Q: What are the two sequences?

A: The target is the tRNA(Glu)-specific nuclease WapA from Pseudomonadota, possibly a single domain of it: MAAGRSATYDLNGNLTGDGVWTYAYDLDNRLKTASRAGTTATLAYDPEGRLVKTTVNGTDTSLLYDGQNLAAEYGSAGTLTRRYVFGPGVDAPLVQYEGAGTTSKSWLYANQQGSVVAVANSTGATTGGVGYGPFGETDGTLPTRFGYTGQQYLAALGLYYYKARMYSPGLGRFL

The starting design is a 66-residue minibinder: GNELREEIERGMVQIFVYFIKKGQYEEIEQVSQRYQRAYERIFGISPEEFREIYRRAFEKALEANQ

Folding the sequences together gives this model.
């Protein structure tokens, strides 16, 4: 944390502020809101505790699961924006499709730890490798929702969704 | 058909170039085991076809790093 400033915590020990972001949690200690100058987000979970919706500055993303695997993302109007295909024995998606069709697709490859390390699109133009620092930091914009250890990255928040808790690579810690 | 296999091979070349640059040859070796079943199940690519794609991709990645 920055010198002399100002991690703040709630009574359950959850981080509520780091000098830039303010966070609030639900009764199960799951992240419910995040805000900073220019960004306000809310997060919603289903009864099983899976993240099913984010709203960032009024823009919704809804998430549909097939078991524990994220199968689809939908925009504010219920428009299908992305679909994911998982294969047996692979923790990250094998393929993702943009929109409703099958022609705009990307191939994903994860390393032994499950981190997505390469993405190639259907035109043969690839984003190349994705590198991660020791805390899951990346040296650029992730080309897919899935990154470090195969977890979903909430790019507007700079946080990974690790089921029970959110993880900040920028802070190098769970919230 | 052939377009799908070519797309997969091109992607695999890129991942293998990345692993070679990092000295992570073990990751290259594990791609066959990690992904062969998934590609067969989802895309109908036989183990033999997958091994040929893998072999060609590895050869191309080695050449690209010389």
């Amino acid at each position: 944390m920055a010198a002399g400033r100002s991690a703040t915590y709630d009574l359950n020990g959850n981080l509520t502020g780091d000098g830039v972001w303010t966070y609030a949690y639900d009764l199960d200690n799951r992240l419910k809101t995040a805000s900073r100058a220019g960004t306000t987000a809310t997060l919603a979970y289903d009864p099983e505790g899976r993240l099913v919706k984010t709203t960032v500055n009024g823009t919704d993303t809804s998430l549909l699961y097939d078991g524990q695997n994220l199968a689809a993302e939908y925009g504010s109007a219920g428009t299908l924006t992305r679909r994911y295909v998982f294969g047996p024995g692979v923790d990250a998606p094998l393929v993702q499709y943009e929109g409703a069709g099958t022609t705009s697709k990307s191939w994903l490859y994860a390393n032994q730890q499950g981190s997505v390390v390469a993405v190639a699109n259907s035109t043969g133009a690839t984003t190349g490798g994705v590198g991660y620092g020791p805390f899951g930091e990346t040296d650029g914009t992730l080309p897919t929702r899935f990154g470090y250890t195969g977890q979903q990255y909430l790019a507007a928040l700079g946080l990974y969704y690790y089921k029970a808790r959110m993880y900040s690579p920028g802070l190098g810690r769970f919230l | 058909g052939n377009e799908l296999r070519e797309e997969i091979e091109r992607g695999m070349v890129q991942i293998f170039v990345y692993f070679i640059k990092k000295g992570q040859y073990e990751e290259i070796e594990q791609v066959s085991q990690r992904y062969q079943r998934a590609y067969e199940r989802i895309f109908g690519i036989s183990p033999e076809e997958f091994r040929e794609i893998y072999r060609r991709a590895f050869e191309k990645a080695l050449e690209a790093n010389q």

Q: Where do they meet?

A: Binder helices 1 and 2 lie against target strands bearing L94, W107, Y109 and A118, and neighbouring loops bearing G87, N111, Q112 and S122. All structures and binding effects here are computed, not measured.

Q: What does the binder variant Y18H+R37Q+F43S do?

A: It ranks far lower than the start, with no reliable pose. Originally, Y18 rests on target G129, R37 grazes P88 and G89, and F43 packs against W107. Serine gives up that aromatic packing, a plausible cost, though the three mutations cannot be separated.

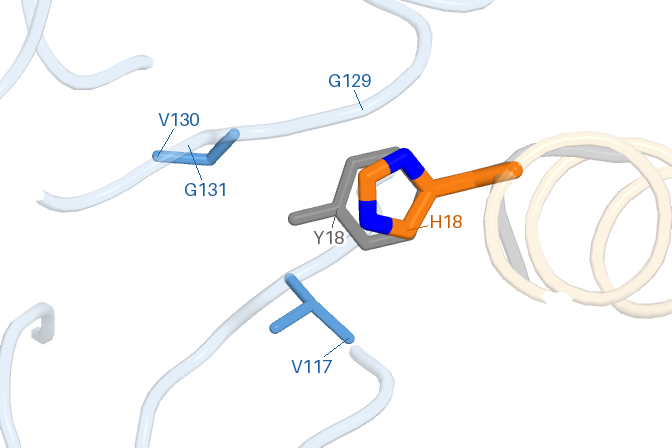
Y18H overlaid on the earlier pose near target V117, G129 and V130, with the old side chain gray, the new one orange and target residues blue. Only one of the repeated predictions is pictured each time, with dashes for its possible hydrogen bonds; a bond that most other predictions lack is treated as absent in the text.

Q: And R34Q, in helix 2?

A: It is predicted to bind far worse, and its placement is uncertain. R34 hydrogen-bonds to the backbone of target A110 and lies against N111. Glutamine can also donate hydrogen bonds, so the problem may be geometry.

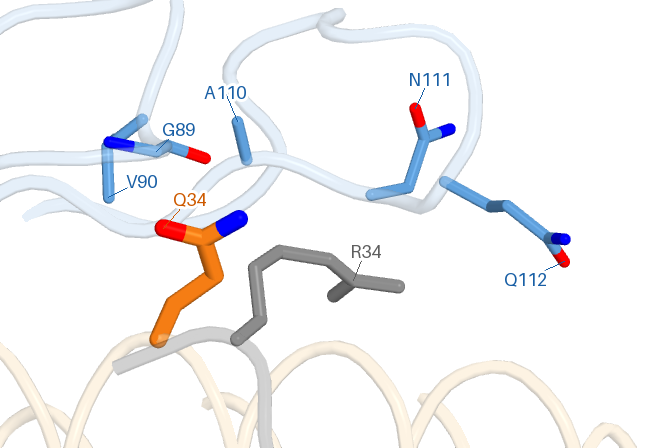
R34Q overlaid on the earlier pose near target A110, N111 and Q112.

Q: What about E27D+Y39L?

A: This variant is far inferior by the score and has no dependable pose. E27 only brushes target N111 and Q112, whereas Y39 packs against L94 and W107 and hydrogen-bonds to Y109. Losing tyrosine's ring and hydroxyl seems the likelier cause.

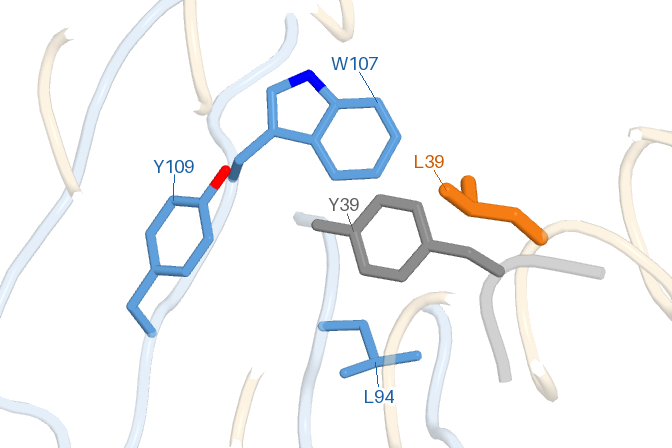
Y39L beside target L94, W107 and Y109.

Q: How does E27M+Q30E fare?

A: It ranks far below the start, without a settled placement. Both positions face the target's N111 and Q112 loop, where Q30 rests on Q112. Methionine removes a charge and glutamate adds one, and either might suit those polar amides poorly.

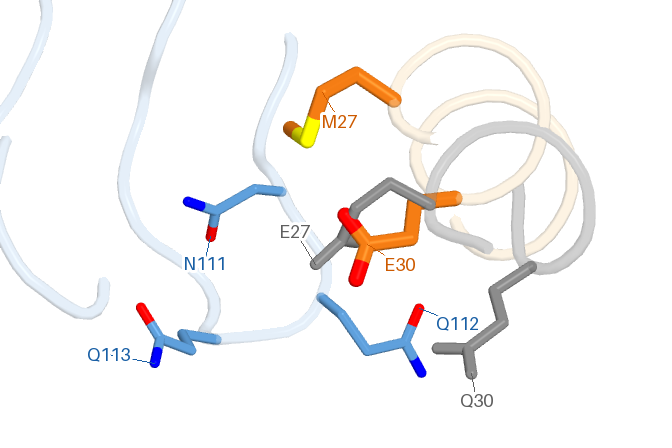
E27M+Q30E beside target N111, Q112 and Q113.

Q: And E7R+I15L+A38E?

A: A far weaker binder is expected, and the pose is unresolved. E7 forms a salt bridge with target K105, which arginine would tend to repel. A38E puts a charge by target G87 and hydrophobic L94, while I15L reshapes the side chain against Y109 and A118. Any could contribute.

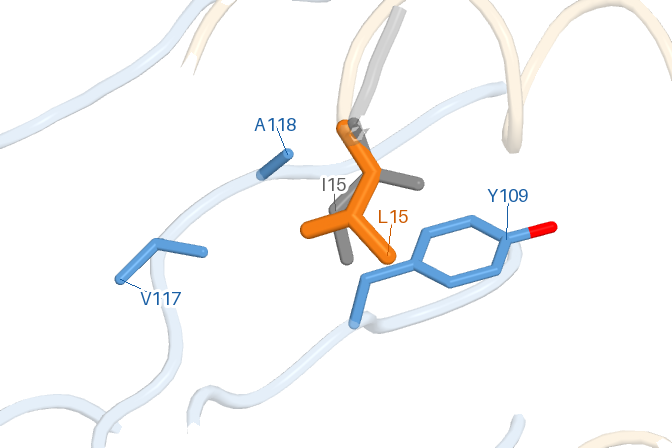
I15L beside target Y109, V117 and A118.

Q: What happens with R10K+A38G+F43W?

A: It ranks lower, with no trustworthy pose. R10 merely skims target S122. Glycine removes the methyl group facing G87 and L94 and may loosen helix 2, while tryptophan may crowd target W107.

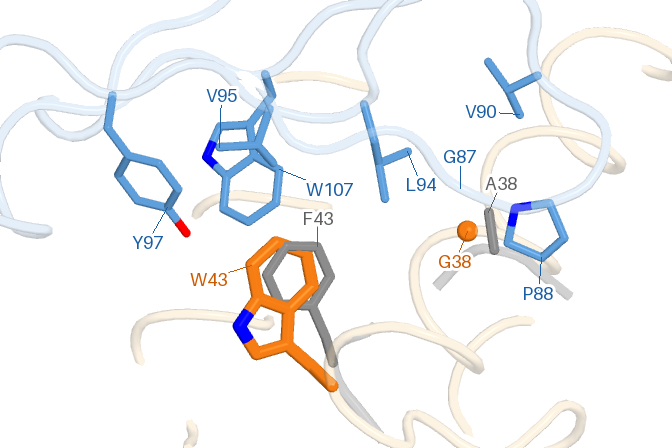
F43W and A38G overlaid on the earlier pose near target G87, L94 and W107.

Q: And F19L+F43L?

A: Predicted binding is far worse, and the binder cannot be placed with confidence. F19 contacts target V117, and F43 contacts W107. Leucine stays hydrophobic but lacks a flat ring, which may matter against tryptophan. The start remains the best design so far.

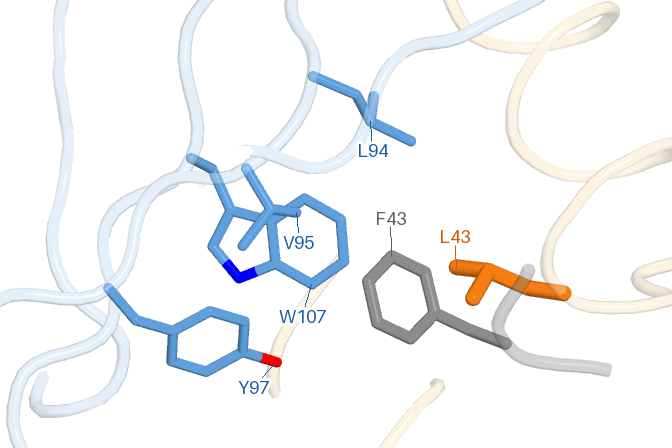
F43L beside target L94, Y97 and W107.

Q: What does Q14G+I15F do in helix 1?

A: It ranks higher and becomes the best design so far. Position 14 grazes target T126 before and after, and F15 meets Y109 and A118 as isoleucine does. A larger ring or a closer backbone approach might help, but these contacts do not explain the gain.

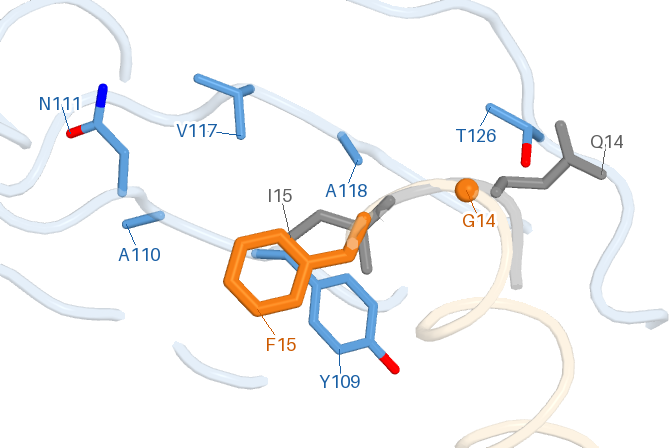
I15F and Q14G beside target Y109, A118 and T126.

Q: On that design, what about L4P+F19H+A38V?

A: It is far inferior by the score, with an uncertain pose. L4 packs against target W107, and proline could disturb both that contact and the helix. Valine, branched near the backbone, may fit poorly where A38 meets G87 and L94. F19 has no consistent target contact to lose here.

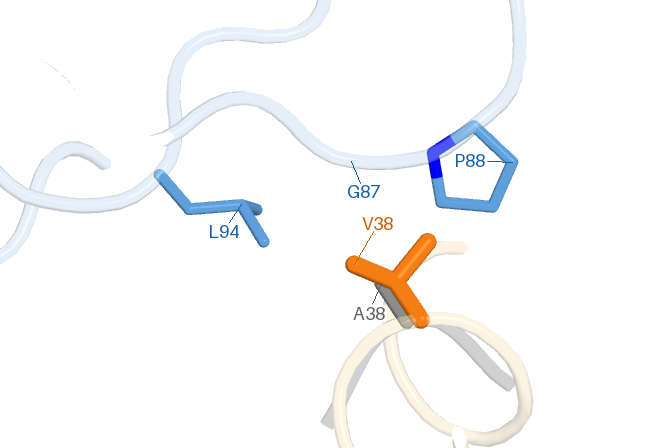
A38V beside target G87, P88 and L94.

Q: And Q30Y alone?

A: It is predicted to bind worse. Q30 hydrogen-bonds to target Q112, while tyrosine only packs against N111 and Q112, suggesting that bulk is a poor substitute for that polar contact. Binder I42 also trades target L94 for V85, and F43 picks up V95.

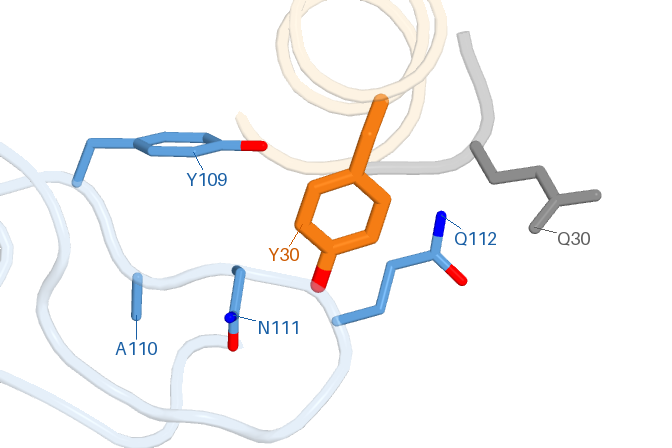
Q30Y beside target N111 and Q112.

Q: What about G11R, in helix 1?

A: It ranks far lower and yields no reliable placement. G11 lightly touches target A120 and G124. With the helix passing so close, there is probably no room for arginine's long, charged side chain.

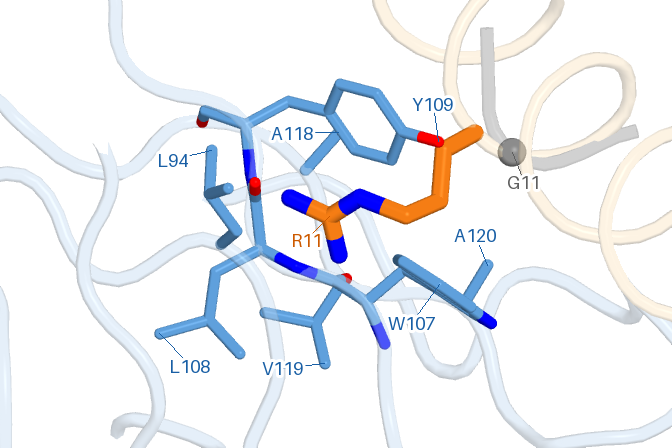
G11R overlaid on the earlier pose near target W107, Y109 and A120.

Q: And E7D+Y18F+Y39L?

A: This is expected to be a far weaker binder, its pose unresolved. Aspartate shortens the reach to target K105, and Y18, which brushes V117 and V130, loses its hydroxyl. Y39L removes the ring against L94 and W107. Its presence in another poor variant is suggestive, but it is never isolated.

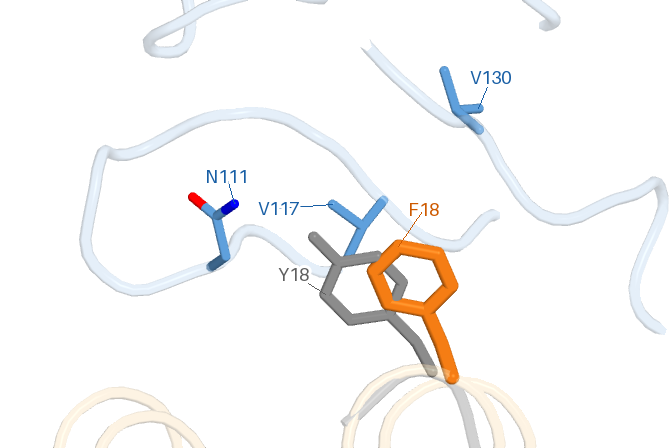
Y18F overlaid on the earlier pose near target V117 and V130.

Q: How does A38L fare?

A: It is superior by the score and is carried forward alongside Q14G+I15F. Alanine touches target G87 and L94, whereas leucine reaches hydrophobic V90. The binder seems to resettle: the backbones of G11 and M12 gain hydrogen bonds to target Y109, and that of G14 to T126. These may outweigh the packing that Y35 and I42 lose on L94, and R41 on P88.

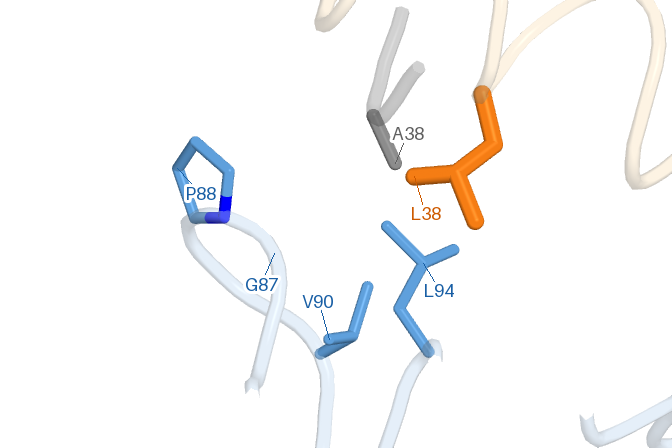
A38L beside target G87, V90 and L94.

Q: From there, what does F15I+Q30Y do?

A: It ranks lower than the best design so far. F15 packs on target Y109, and isoleucine adds A118 and A120. Position 30 goes from no stable contact to lying against N111 and Q112, but the G11 and M12 bonds to Y109 disappear. Q30Y is the likelier liability, given its result alone.

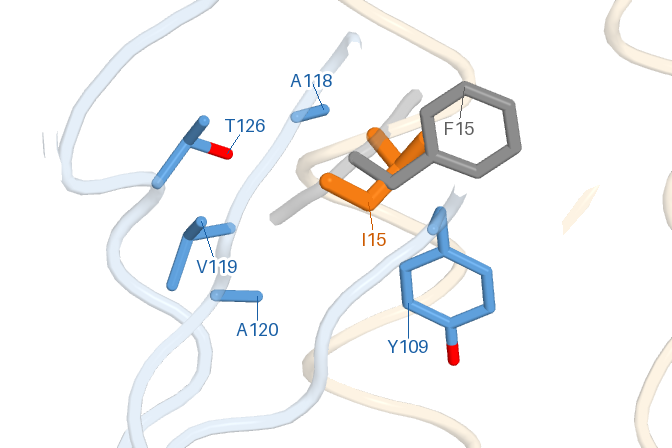
F15I beside target Y109, A118 and A120.

Q: And F15I+Y35I?

A: It is predicted to bind better, and both mutations are kept. I15 contacts target A118 as well as Y109. I35 stays against Y109 but gives up tyrosine's hydrogen bonds to the L108 and A110 backbone. The G11 and M12 bonds vanish here too, as does one from Y18 to V130, while binder E7 gains bonds to W107 and S122. Compact side chains may seat the helices better, though neither mutation is tested alone.

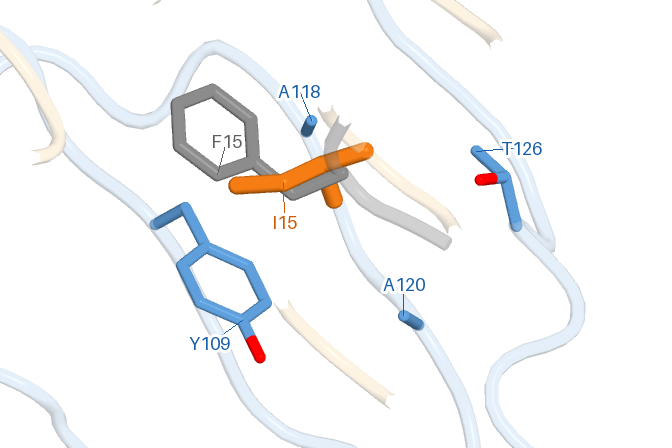
F15I beside target Y109, A118 and T126.

Q: What about adding F19L+R34N+I42V?

A: The variant ranks higher, so these mutations stay. R34 only packs on target A110 by this stage, whereas N34 hydrogen-bonds to its backbone and touches N111. Given R34Q's result, an amide's exact reach or surroundings may matter. L19 loses phenylalanine's contacts with V117 and A118, and V42 only grazes G87, P88 and L94, where isoleucine packs. Meanwhile, binder Y18 gains A118 packing and a V130 backbone bond, and K22 forms a salt bridge with target D139. Credit belongs to the group.

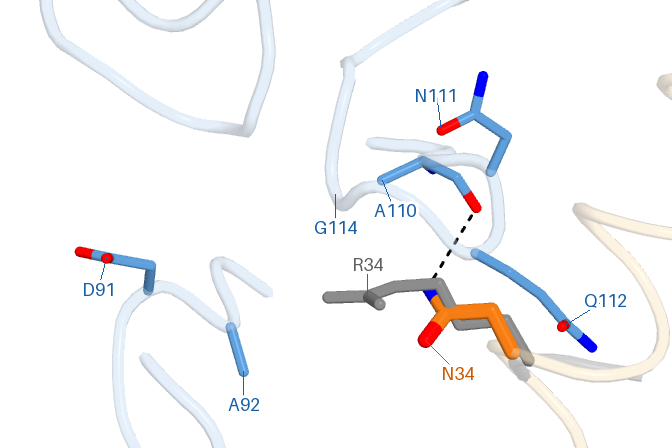
R34N beside target A110, N111 and Q112.

Q: Which design is best overall?

A: This last one, which carries Q14G+F19L+R34N+Y35I+A38L+I42V, with position 15 back to isoleucine. It ranks far above the start, and its predicted interface is confident: GNELREEIERGMVGIFVYLIKKGQYEEIEQVSQNIQRLYERVFGISPEEFREIYRRAFEKALEANQ

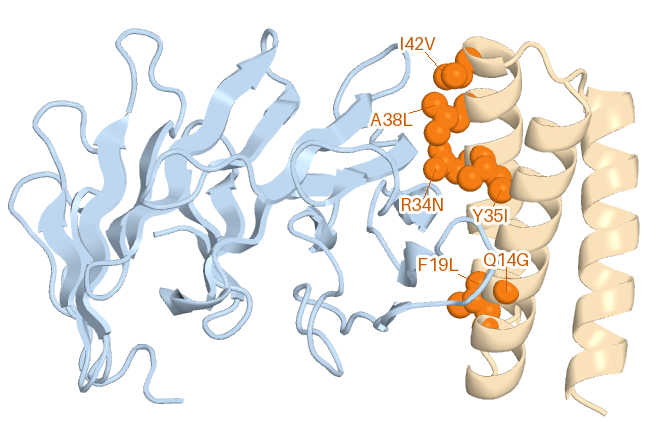
The final complex, with the target pale blue, the binder pale orange and side chains that differ from the start as orange spheres.

Q: What does this target want from a binder?

A: The predictions favor hydrophobic cover for its strands. Binder L4, I8, Y39 and F43 surround target W107, while I15, V31 and I35 meet Y109. L38, an improvement by itself, ends up against L94. Keeping the aromatic rings at 39 and 43 looks prudent, although they only change alongside other mutations.

Around that core, the predictions favor well-placed polar groups: binder E7 and K22 opposite target K105 and D139, Y18 and N34 bonding to the target backbone, and E27 and Q33 bonding to N111 and Q112. Glycine appears to suit positions 11 and 14, where helix 1 runs close to the target.

The clearest things to avoid are arginine at 11, tyrosine at 30 and glutamine at 34, each predicted to weaken binding on its own. Proline at 4, charge reversal at 7 and a charge at 38 are also suspect, on less direct evidence.